Biochemist: The target is a bacterial N-(5'-phosphoribosyl)anthranilate isomerase: MVRVKICGITRSEDLQVAVASGAHAVGFVFEPSSPRYVGDRLDLLDMLRSIPPFVVRVAVFGQLRELPEAVWQSVDAIQFIPAGERPSLPLRLRRILTVRLRSEEDIPRALILQGEADALLVDAYHPDKPGGTGEQADWRLARLLREQAQKPIILAGGLNPDNVQEAIRQVMPHAVDVSSGVESAPGKKDHHKIKEFIANVRRFANGS

The starting binder is a nanobody: EVQLVESGGGLVQAGGSLRLSCVASGIDIEKNAMAWYRQPPGNERDWVATIFRKVTLSADSVKGRFTVSRDNAKNTLYLQMNSLEPEDTATYYCWDIKNKIWGQGTLVTVSS

Here is the predicted structure of the unmutated complex.
């Protein structure tokens, strides 16, 4: 069973649709340069606390930064891009480390990194931009990583309802992650695309 | 059913060289990512080097001195250790990343 993460949630109505449609995880972005940034929202804690216990709440970063204690207490996992030196992370939170695969040389690096992670998320590579650009990850390299890794692999990067079944077939990830591929505008989810994305993932598992 | 057996450890003077071997059974090392780790006395295991296909990666502390390689016909992983220093003293372990299997280890002691 391939699990589904809907990332970049900014509105309560989008959150409700993602949860009701059967998302296994939802992501909230704390990167200030992102159009999906939620750190300034007055309703953030209400949204986080409204999420049922079987849906994982993920705080998503480019660079790690401090959050109010109430926010830390209201998430279950942290997703970030590992840098050389990093601050200590709360032990109770699950760690999702974002990797970008440019060549086969990145496979051994990612395999070593999994010792510090509860899961690895494969995102699209772009030398000049942070993640979340909508560009597609290299599925051949993601499959190579998937075949060697012990930790769960989350496939991200340019996924949408139309390509997710082929991505799953090629990579065989433990989960898929989508953000812009189910949006009508940056930070605004298209509810039909959310439902279609999740349905297409489920249809692959049942009808492969 | 996967087994890894290290050998080649021993006592060596600083500046010397050793070659460690890890013979694998129940696994095809050509297809899998394999690693060397070491555990200095009283310390945790530290990563030393990894090999996957034609790609090798080594820890900064051993770069230029240690080389990981393999002989696929003998299903054997190697660690060539040159310019050994007393801080290289440790038990060295072969590690099958995918299957999470450790060997029993081989002790390397580097005297000053």
């Amino acid at each position: 069973m391939v699990r589904v993460k809907i990332c970049g949630i900014t509105r309560s109505e989008d959150l409700q649709v993602a949860v009701a449609s059967g998302a296994h995880a939802v992501g909230f972005v704390f990167e200030p340069s992102s159009p999906r940034y939620v750190g300034d929202r007055l309703d953030l804690l209400d949204m986080l606390r409204s999420i049922p216990p079987f849906v994982v709440r993920v705080a998503v970063f480019g660079q790690l930064r401090e959050l109010p204690e109430a926010v830390w207490q209201s998430v279950d996992a942290i997703q970030f891009i590992p840098a050389g030196e990093r601050p200590s992370l709360p032990l109770r939170l699950r760690r999702i480390l974002t990797v970008r695969l440019r060549s086969e040389e990145d496979i051994p690096r990612a395999l070593i990194l999994q010792g510090e992670a509860d899961a690895l998320l494969v995102d699209a590579y772009h030398p000049d931009k942070p993640g979340g650009t909508g560009e597609q990850a290299d599925w051949r390299l993601a499959r190579l990583l998937r075949e060697q890794a012990q930790k769960p692999i989350i496939l991200a990067g340019g996924l949408n309802p139309d390509n997710v079944q082929e991505a799953i077939r090629q990579v065989m990830p433990h989960a898929v992650d989508v953000s812009s591929g189910v949006e009508s505008a940056p930070g605004k989810k298209d509810h039909h695309k959310i439902k279609e994305f999740i349905a297409n993932v489920r249809r692959f598992a049942n009808g492969s | 059913e996967v087994q890894l057996v290290e050998s080649g450890g021993g006592l060596v003077q600083a500046g010397g060289s050793l070659r460690l071997s890890c013979v694998a059974s129940g696994i095809d090392i050509e297809k899998n990512a394999m690693a060397w780790y070491r555990q200095p006395p009283g310390n945790e295991r530290d990563w030393v080097a990894t090999i996957f296909r034609k790609v090798t990666l080594s820890a900064d502390s051993v770069k230029g001195r240690f080389t990981v390689s393999r002989d696929n016909a003998k299903n054997t992983l190697y660690l060539q250790m040159n310019s050994l220093e007393p801080e290289d003293t440790a038990t060295y372990y072969c590690w099958d990343i995918k299957n999470k299997i450790w060997g029993q280890g081989t002790l390397v002691t580097v005297s000053s």

How does it sit?

Structural biologist: Every structure and outcome here comes from prediction, not measurement. Numbering is sequential along each chain, with no antibody scheme; the residues we discuss up to 100 are the binder's, and those from 104 on are the target's.

CDR2 lies against target helices. F52 packs on I107 and Q148, R53 forms a salt bridge with E104, and V55 and L57 flank P108. Framework W47 covers I112. CDR1 makes backbone hydrogen bonds to Q148, while CDR3 reaches L111 and the loop residue Q150.

Biochemist: The first candidate has K31T and R53H. K31's backbone bonds to target Q148; R53 pairs with E104 and touches L144. Does the fit improve?

Structural biologist: No, predicted binding is unchanged, so the start remains the incumbent. T31 keeps the backbone bond, which needs no particular side chain. H53 hydrogen-bonds to E104, perhaps an adequate substitute for the salt bridge.

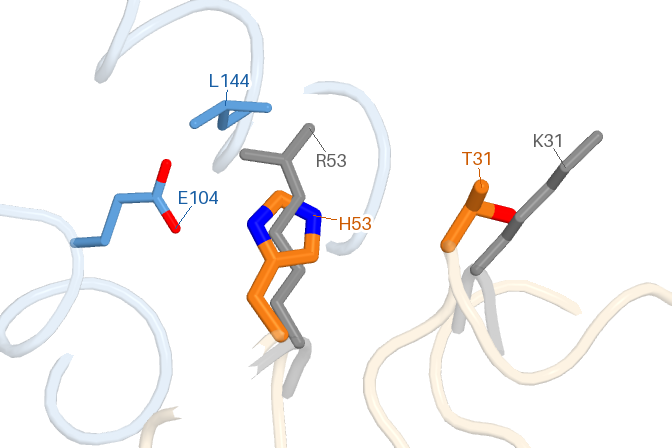
R53H and K31T near target E104 and L144, with old side chains gray, new ones orange and target residues blue. In every panel, a dashed line is a polar contact in that particular model; the text counts only contacts that most of the models share.

Biochemist: Next come N32T, V55Y and N99Y. V55 rests on target E104, E105 and P108; N32 grazes Q148, and N99 grazes Q150. I only have budget for improvements. Does this qualify?

Structural biologist: It doesn't; predicted binding goes down. T32 gains a hydrogen bond to Q148, Y55 keeps valine's neighbours, and Y99 finds no steady partner. The contacts don't explain the loss.

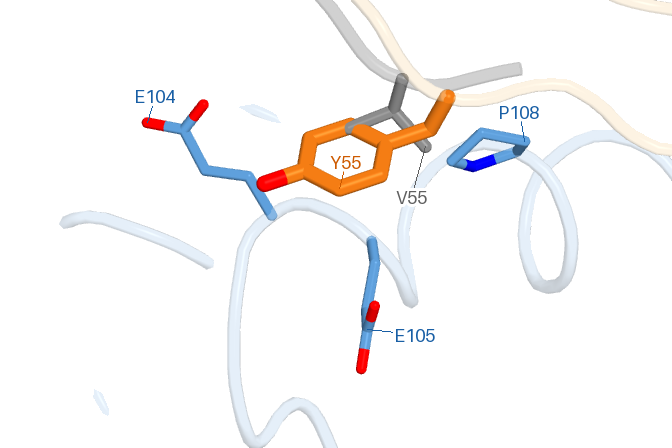
V55Y beside target E104, E105 and P108.

Biochemist: Take N32H with I97V. N32 only brushes target Q148, while I97 packs on L111 and bonds through its backbone to Q150. Is this stronger than the incumbent?

Structural biologist: Yes, it is predicted to be stronger and becomes the incumbent. H32 still only brushes Q148. V97 keeps L111 but loses the backbone bond, and R53 leaves L144, so the gain has no obvious source.

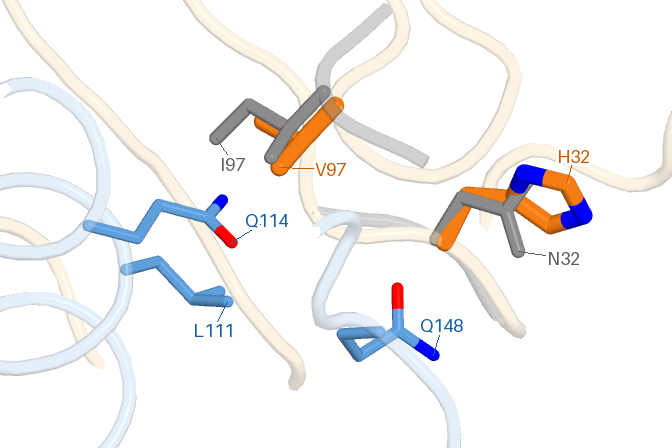
I97V and N32H with target L111, Q114 and Q148.

Biochemist: F52 now packs on target I107, L144 and Q148, and V97 on L111. What affinity change is expected from F52W with V97S?

Structural biologist: A large predicted decrease. W52 extends to E104 and P108, but S97 gives up L111, and A33 and K98 stop packing on Q148. The bigger ring may displace its neighbours, or serine may be too small and polar for a leucine partner.

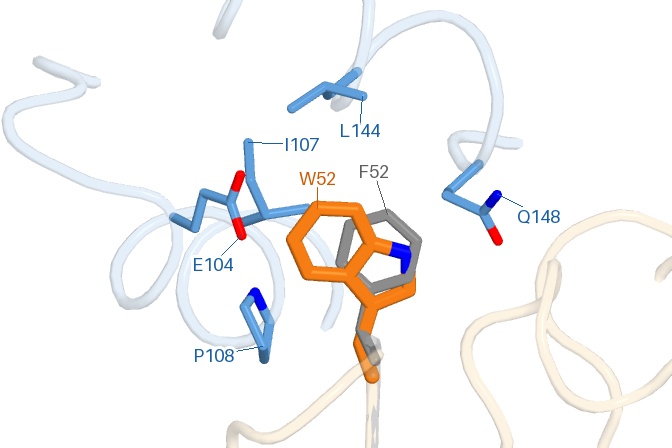
F52W among target E104, I107, P108, L144 and Q148.

Biochemist: V55 sits on target E104, E105 and P108; K98 lies along E147 and Q148, its backbone bonded to Q150. Do V55R and K98S improve complementarity?

Structural biologist: No, predicted binding worsens sharply, and the binder can't be placed reliably. Arginine may be too bulky despite the nearby glutamates, and serine lacks lysine's reach.

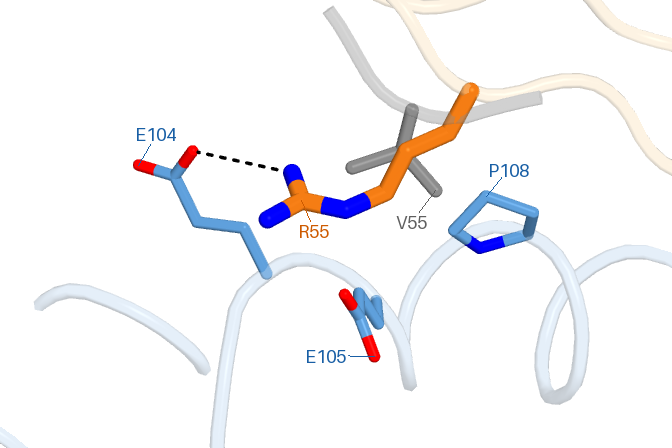
V55R near target E104, E105 and P108.

Biochemist: H32 and N99 just skim target Q148 and Q150, respectively. Would H32E with N99H earn a place in my budget?

Structural biologist: It wouldn't; predicted binding falls. E32 still skims Q148, and H99 has no lasting contact. R53 regains L144, while A33 loses its packing on Q148. These peripheral positions may act indirectly, through loop shape.

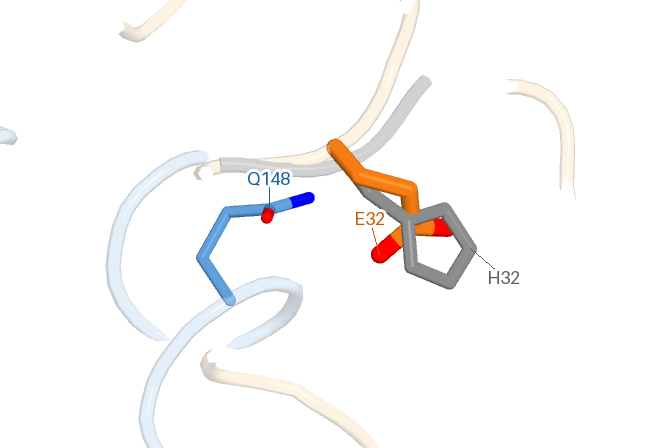
H32E next to target Q148.

Biochemist: Now F52W comes with K98N. F52 contacts target I107, L144 and Q148; K98 contacts E147, Q148 and Q150. Is this a stronger binder?

Structural biologist: No, it is predicted to be much weaker, with no dependable pose. Tryptophan at 52 and a shorter residue at 98 have each appeared in an earlier large loss, so either could be responsible.

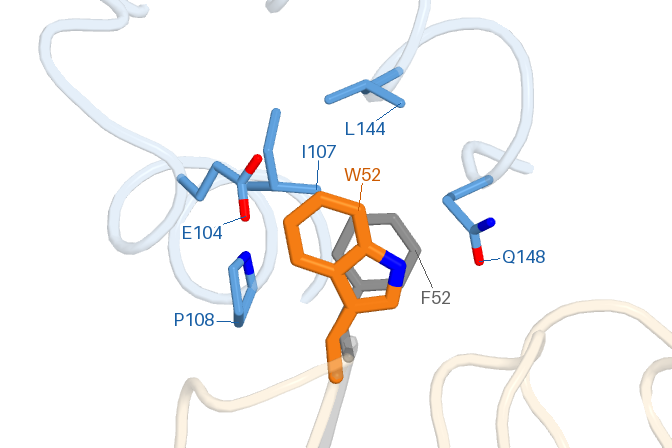
F52W with target E104, I107, P108, L144 and Q148.

Biochemist: What should I expect from V55G and V97T? V55 covers target E104, E105 and P108, and V97 meets L111.

Structural biologist: A steep drop in predicted affinity, with the placement uncertain. Glycine removes a packing side chain and may loosen CDR2. Threonine keeps valine's shape but brings a hydroxyl to a hydrophobic contact.

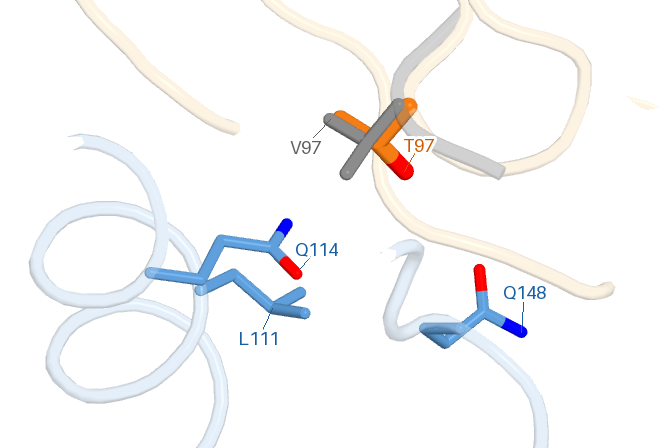
V97T, laid onto the earlier design's pose, with target L111, Q114 and Q148.

Biochemist: R53 pairs with target E104, though close to the like-charged R140. L57 packs on P108, R109 and I112. Do R53M and L57R improve the fit?

Structural biologist: No, modelled binding is far worse, and no convincing complex emerges. Methionine cannot form the salt bridge, and arginine at 57 would probably repel target R109.

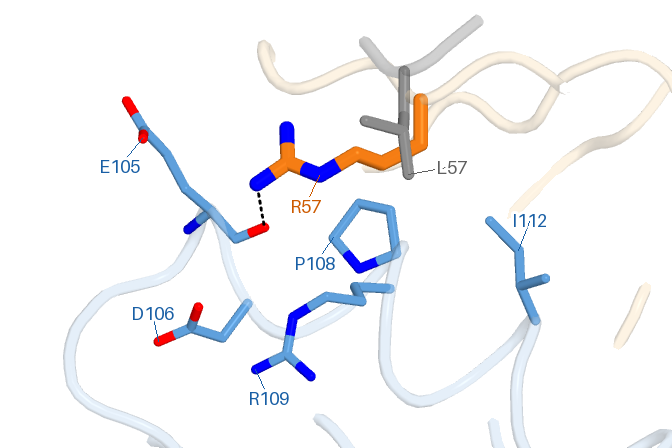
L57R near target E105, D106, P108, R109 and I112.

Biochemist: Consider T50I, L57D and V97I. T50 touches target P108, L57 spans P108, R109 and I112, and V97 touches L111. Is this worth paying for?

Structural biologist: It is; predicted binding goes up, making this the incumbent. I50 packs on P108 and I112, D57 forms a salt bridge with R109, and I97 restores the backbone bond to Q150. W47 also packs on R109, though K63 brings a like charge near it. Plausibly I50 takes over the hydrophobic cover of I112 while D57 matches the charge, but their shares can't be separated.

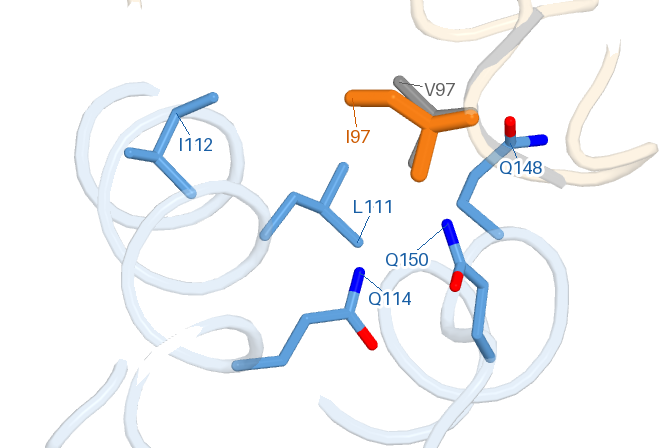
V97I with target L111, I112, Q114, Q148 and Q150.

Biochemist: A33's backbone bonds to target Q148, D57 pairs with R109, and K100 packs on Q150. Do A33G, D57Y and K100Q beat the incumbent?

Structural biologist: No, the prediction is weaker binding. G33 and Q100 preserve those contacts. Y57 packs on P108 and R109 without a salt bridge, and W47 leaves R109. The lost charge pair is the likeliest cause.

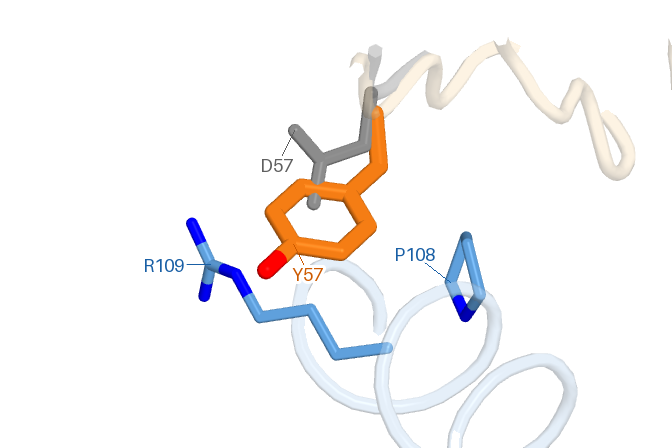
D57Y beside target P108 and R109.

Biochemist: What is the expected change for A33G with F52E? A33 has that backbone bond to target Q148, and F52 rests on I107 and Q148.

Structural biologist: A large decrease in computed affinity, with no trustworthy pose. Putting a charge against hydrophobic I107 is probably costly, although glycine may contribute too.

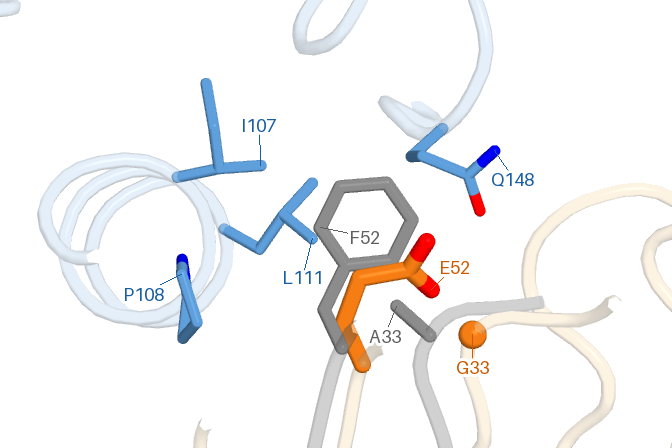
F52E and A33G near target I107, P108, L111 and Q148.

Biochemist: I97 holds target L111 and Q150, and K98 packs on E147 and Q148. Do I97L and K98H improve complementarity?

Structural biologist: No, predicted binding worsens greatly. L97 keeps L111 but drops the Q150 backbone bond, and H98 hardly reaches E147 or Q148. Since valine did well without that bond, I suspect the lost lysine packing more.

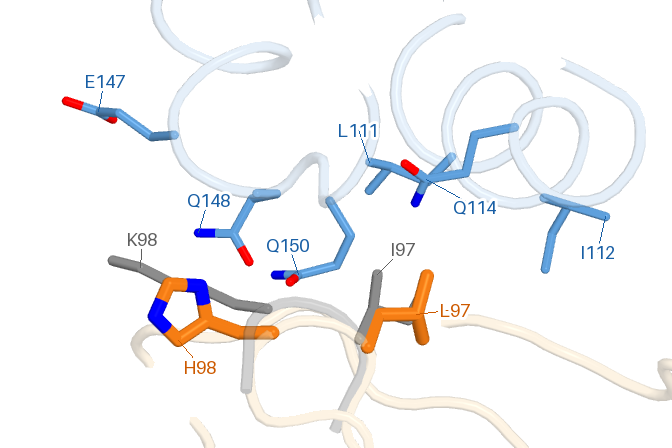
I97L and K98H with target L111, I112, Q114, E147, Q148 and Q150.

Biochemist: I50 packs on target P108 and I112, and R53 bridges to E104. Do I50V and R53K qualify for my budget?

Structural biologist: They don't; predicted binding is flat, so the incumbent stays. V50 keeps the same partners, while K53 merely grazes E104 and L144. The salt bridge seems dispensable.

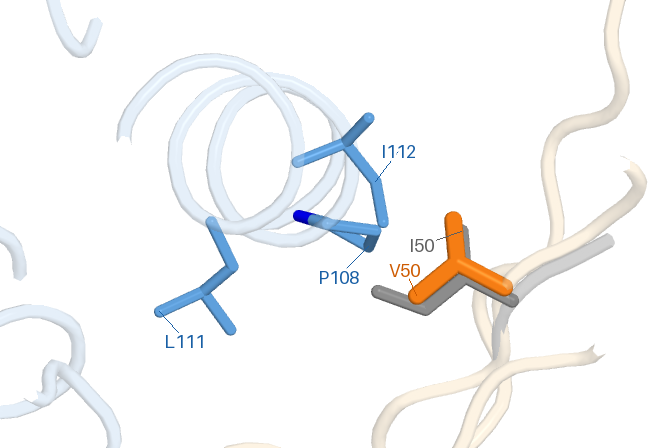
I50V against target P108, L111 and I112.

Biochemist: H32 brushes target Q148, and R53 pairs with E104 near R140. Is the candidate with H32E and R53F stronger?

Structural biologist: No, far weaker in the prediction. E32 still brushes Q148, F53 makes no stable contact, and W47 loses R109. A hydrophobic ring may suit these charged surroundings poorly, but H32E also featured in an earlier loss.

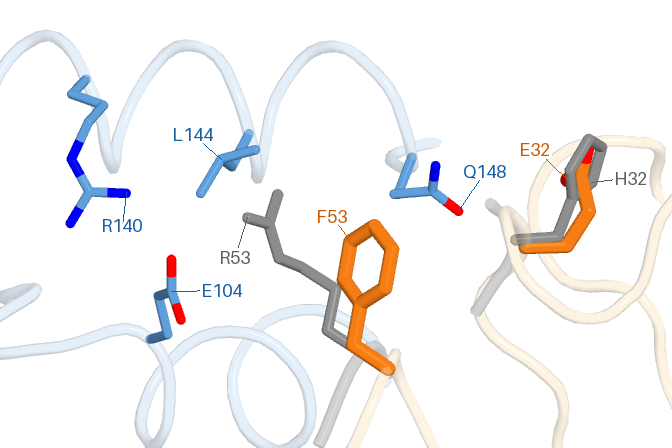
R53F and H32E with target E104, R140, L144 and Q148.

Biochemist: What about R53N with W95Q? R53 has its salt bridge to target E104, and W95 scarcely meets Q150.

Structural biologist: No predicted change to speak of, so neither is kept. N53 and Q95 only graze those partners. I50 replaces I97 on L111, and K98 hydrogen-bonds to the backbone of E147. Again, a polar residue at 53 seems sufficient.

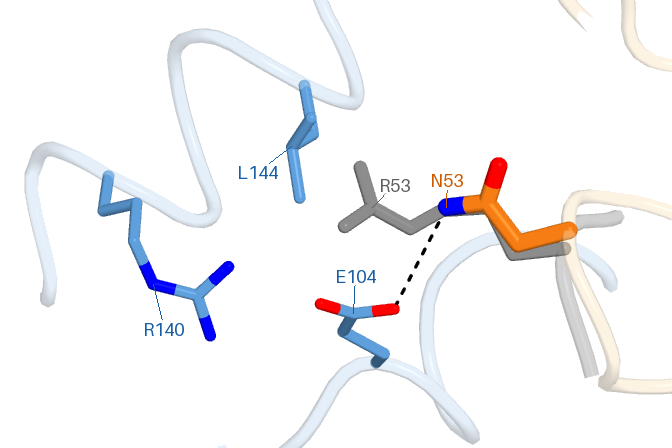
R53N near target E104, R140 and L144.

Biochemist: V55 packs on target E104, E105 and P108, while W95 skims Q150. Do V55A and W95R improve the fit?

Structural biologist: Yes, predicted binding improves, and this becomes the incumbent. A55 keeps E105 and P108, R95 has no steady target contact, and L111 passes from I97 to I50. A smaller side chain may let CDR2 settle better, though an indirect effect of R95 is possible.

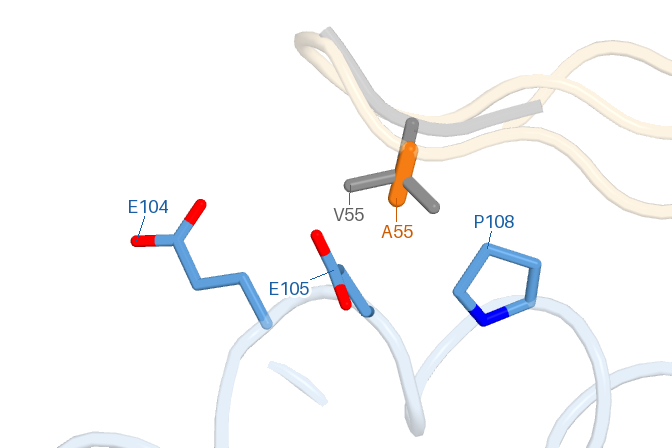
V55A beside target E104, E105 and P108.

Biochemist: F52 packs on target I107, L144 and Q148, and D57 pairs with R109. Would you fund F52M with D57E?

Structural biologist: No; predicted binding goes down. M52 keeps I107 and Q148 but loses L144, and E57 barely reaches P108 or R109. Ring shape and the acid's length may both matter.

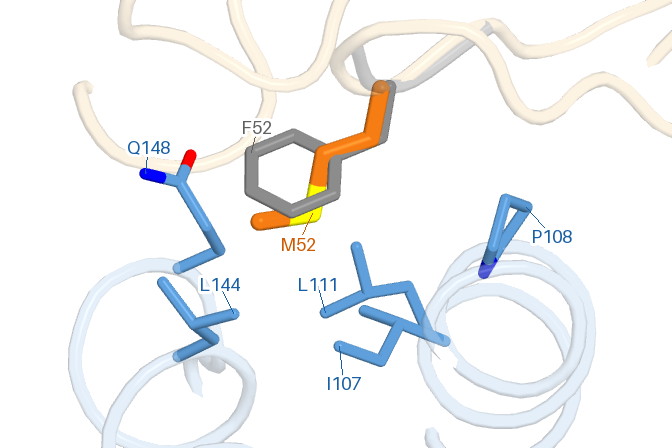
F52M among target I107, P108, L111, L144 and Q148.

Biochemist: Which design is best overall?

Structural biologist: The incumbent, carrying N32H, T50I, V55A, L57D and W95R. It is predicted to bind far better than the start, with a confidently modelled interface.

Its sequence is: EVQLVESGGGLVQAGGSLRLSCVASGIDIEKHAMAWYRQPPGNERDWVAIIFRKATDSADSVKGRFTVSRDNAKNTLYLQMNSLEPEDTATYYCRDIKNKIWGQGTLVTVSS

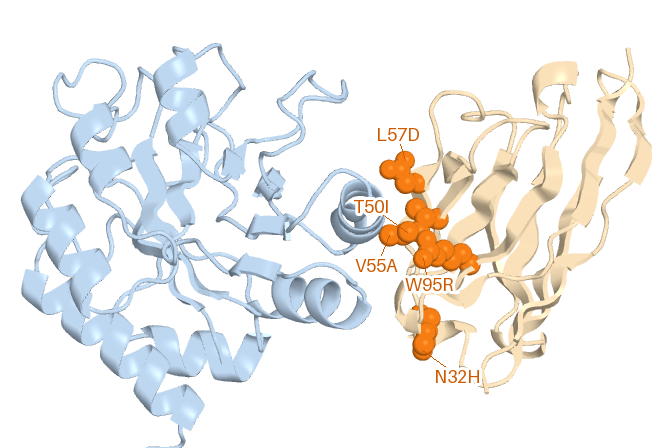
The final complex, with the target pale blue, the binder pale orange and side chains that differ from the start as orange spheres.

Biochemist: So what does this target want from a binder?

Structural biologist: Most edits came in groups, so individual preferences are inferences. The predictions favor a hydrophobic core, with W47, isoleucine or valine at 50, and F52 covering target I107, P108, L111, I112 and L144. Beside it, they favor a small alanine at 55 and an aspartate at 57 to pair with target R109. Position 53 accepts several polar residues near target E104, and 97 does best as isoleucine or valine. The backbone at 31 and 33 holds target Q148, K98 lies along E147 to Q150, and K100 packs on Q150.

They argue against replacing F52 or K98, and against hydrophobic residues at 53, bulk or glycine at 55, arginine at 57 and polar residues at 97.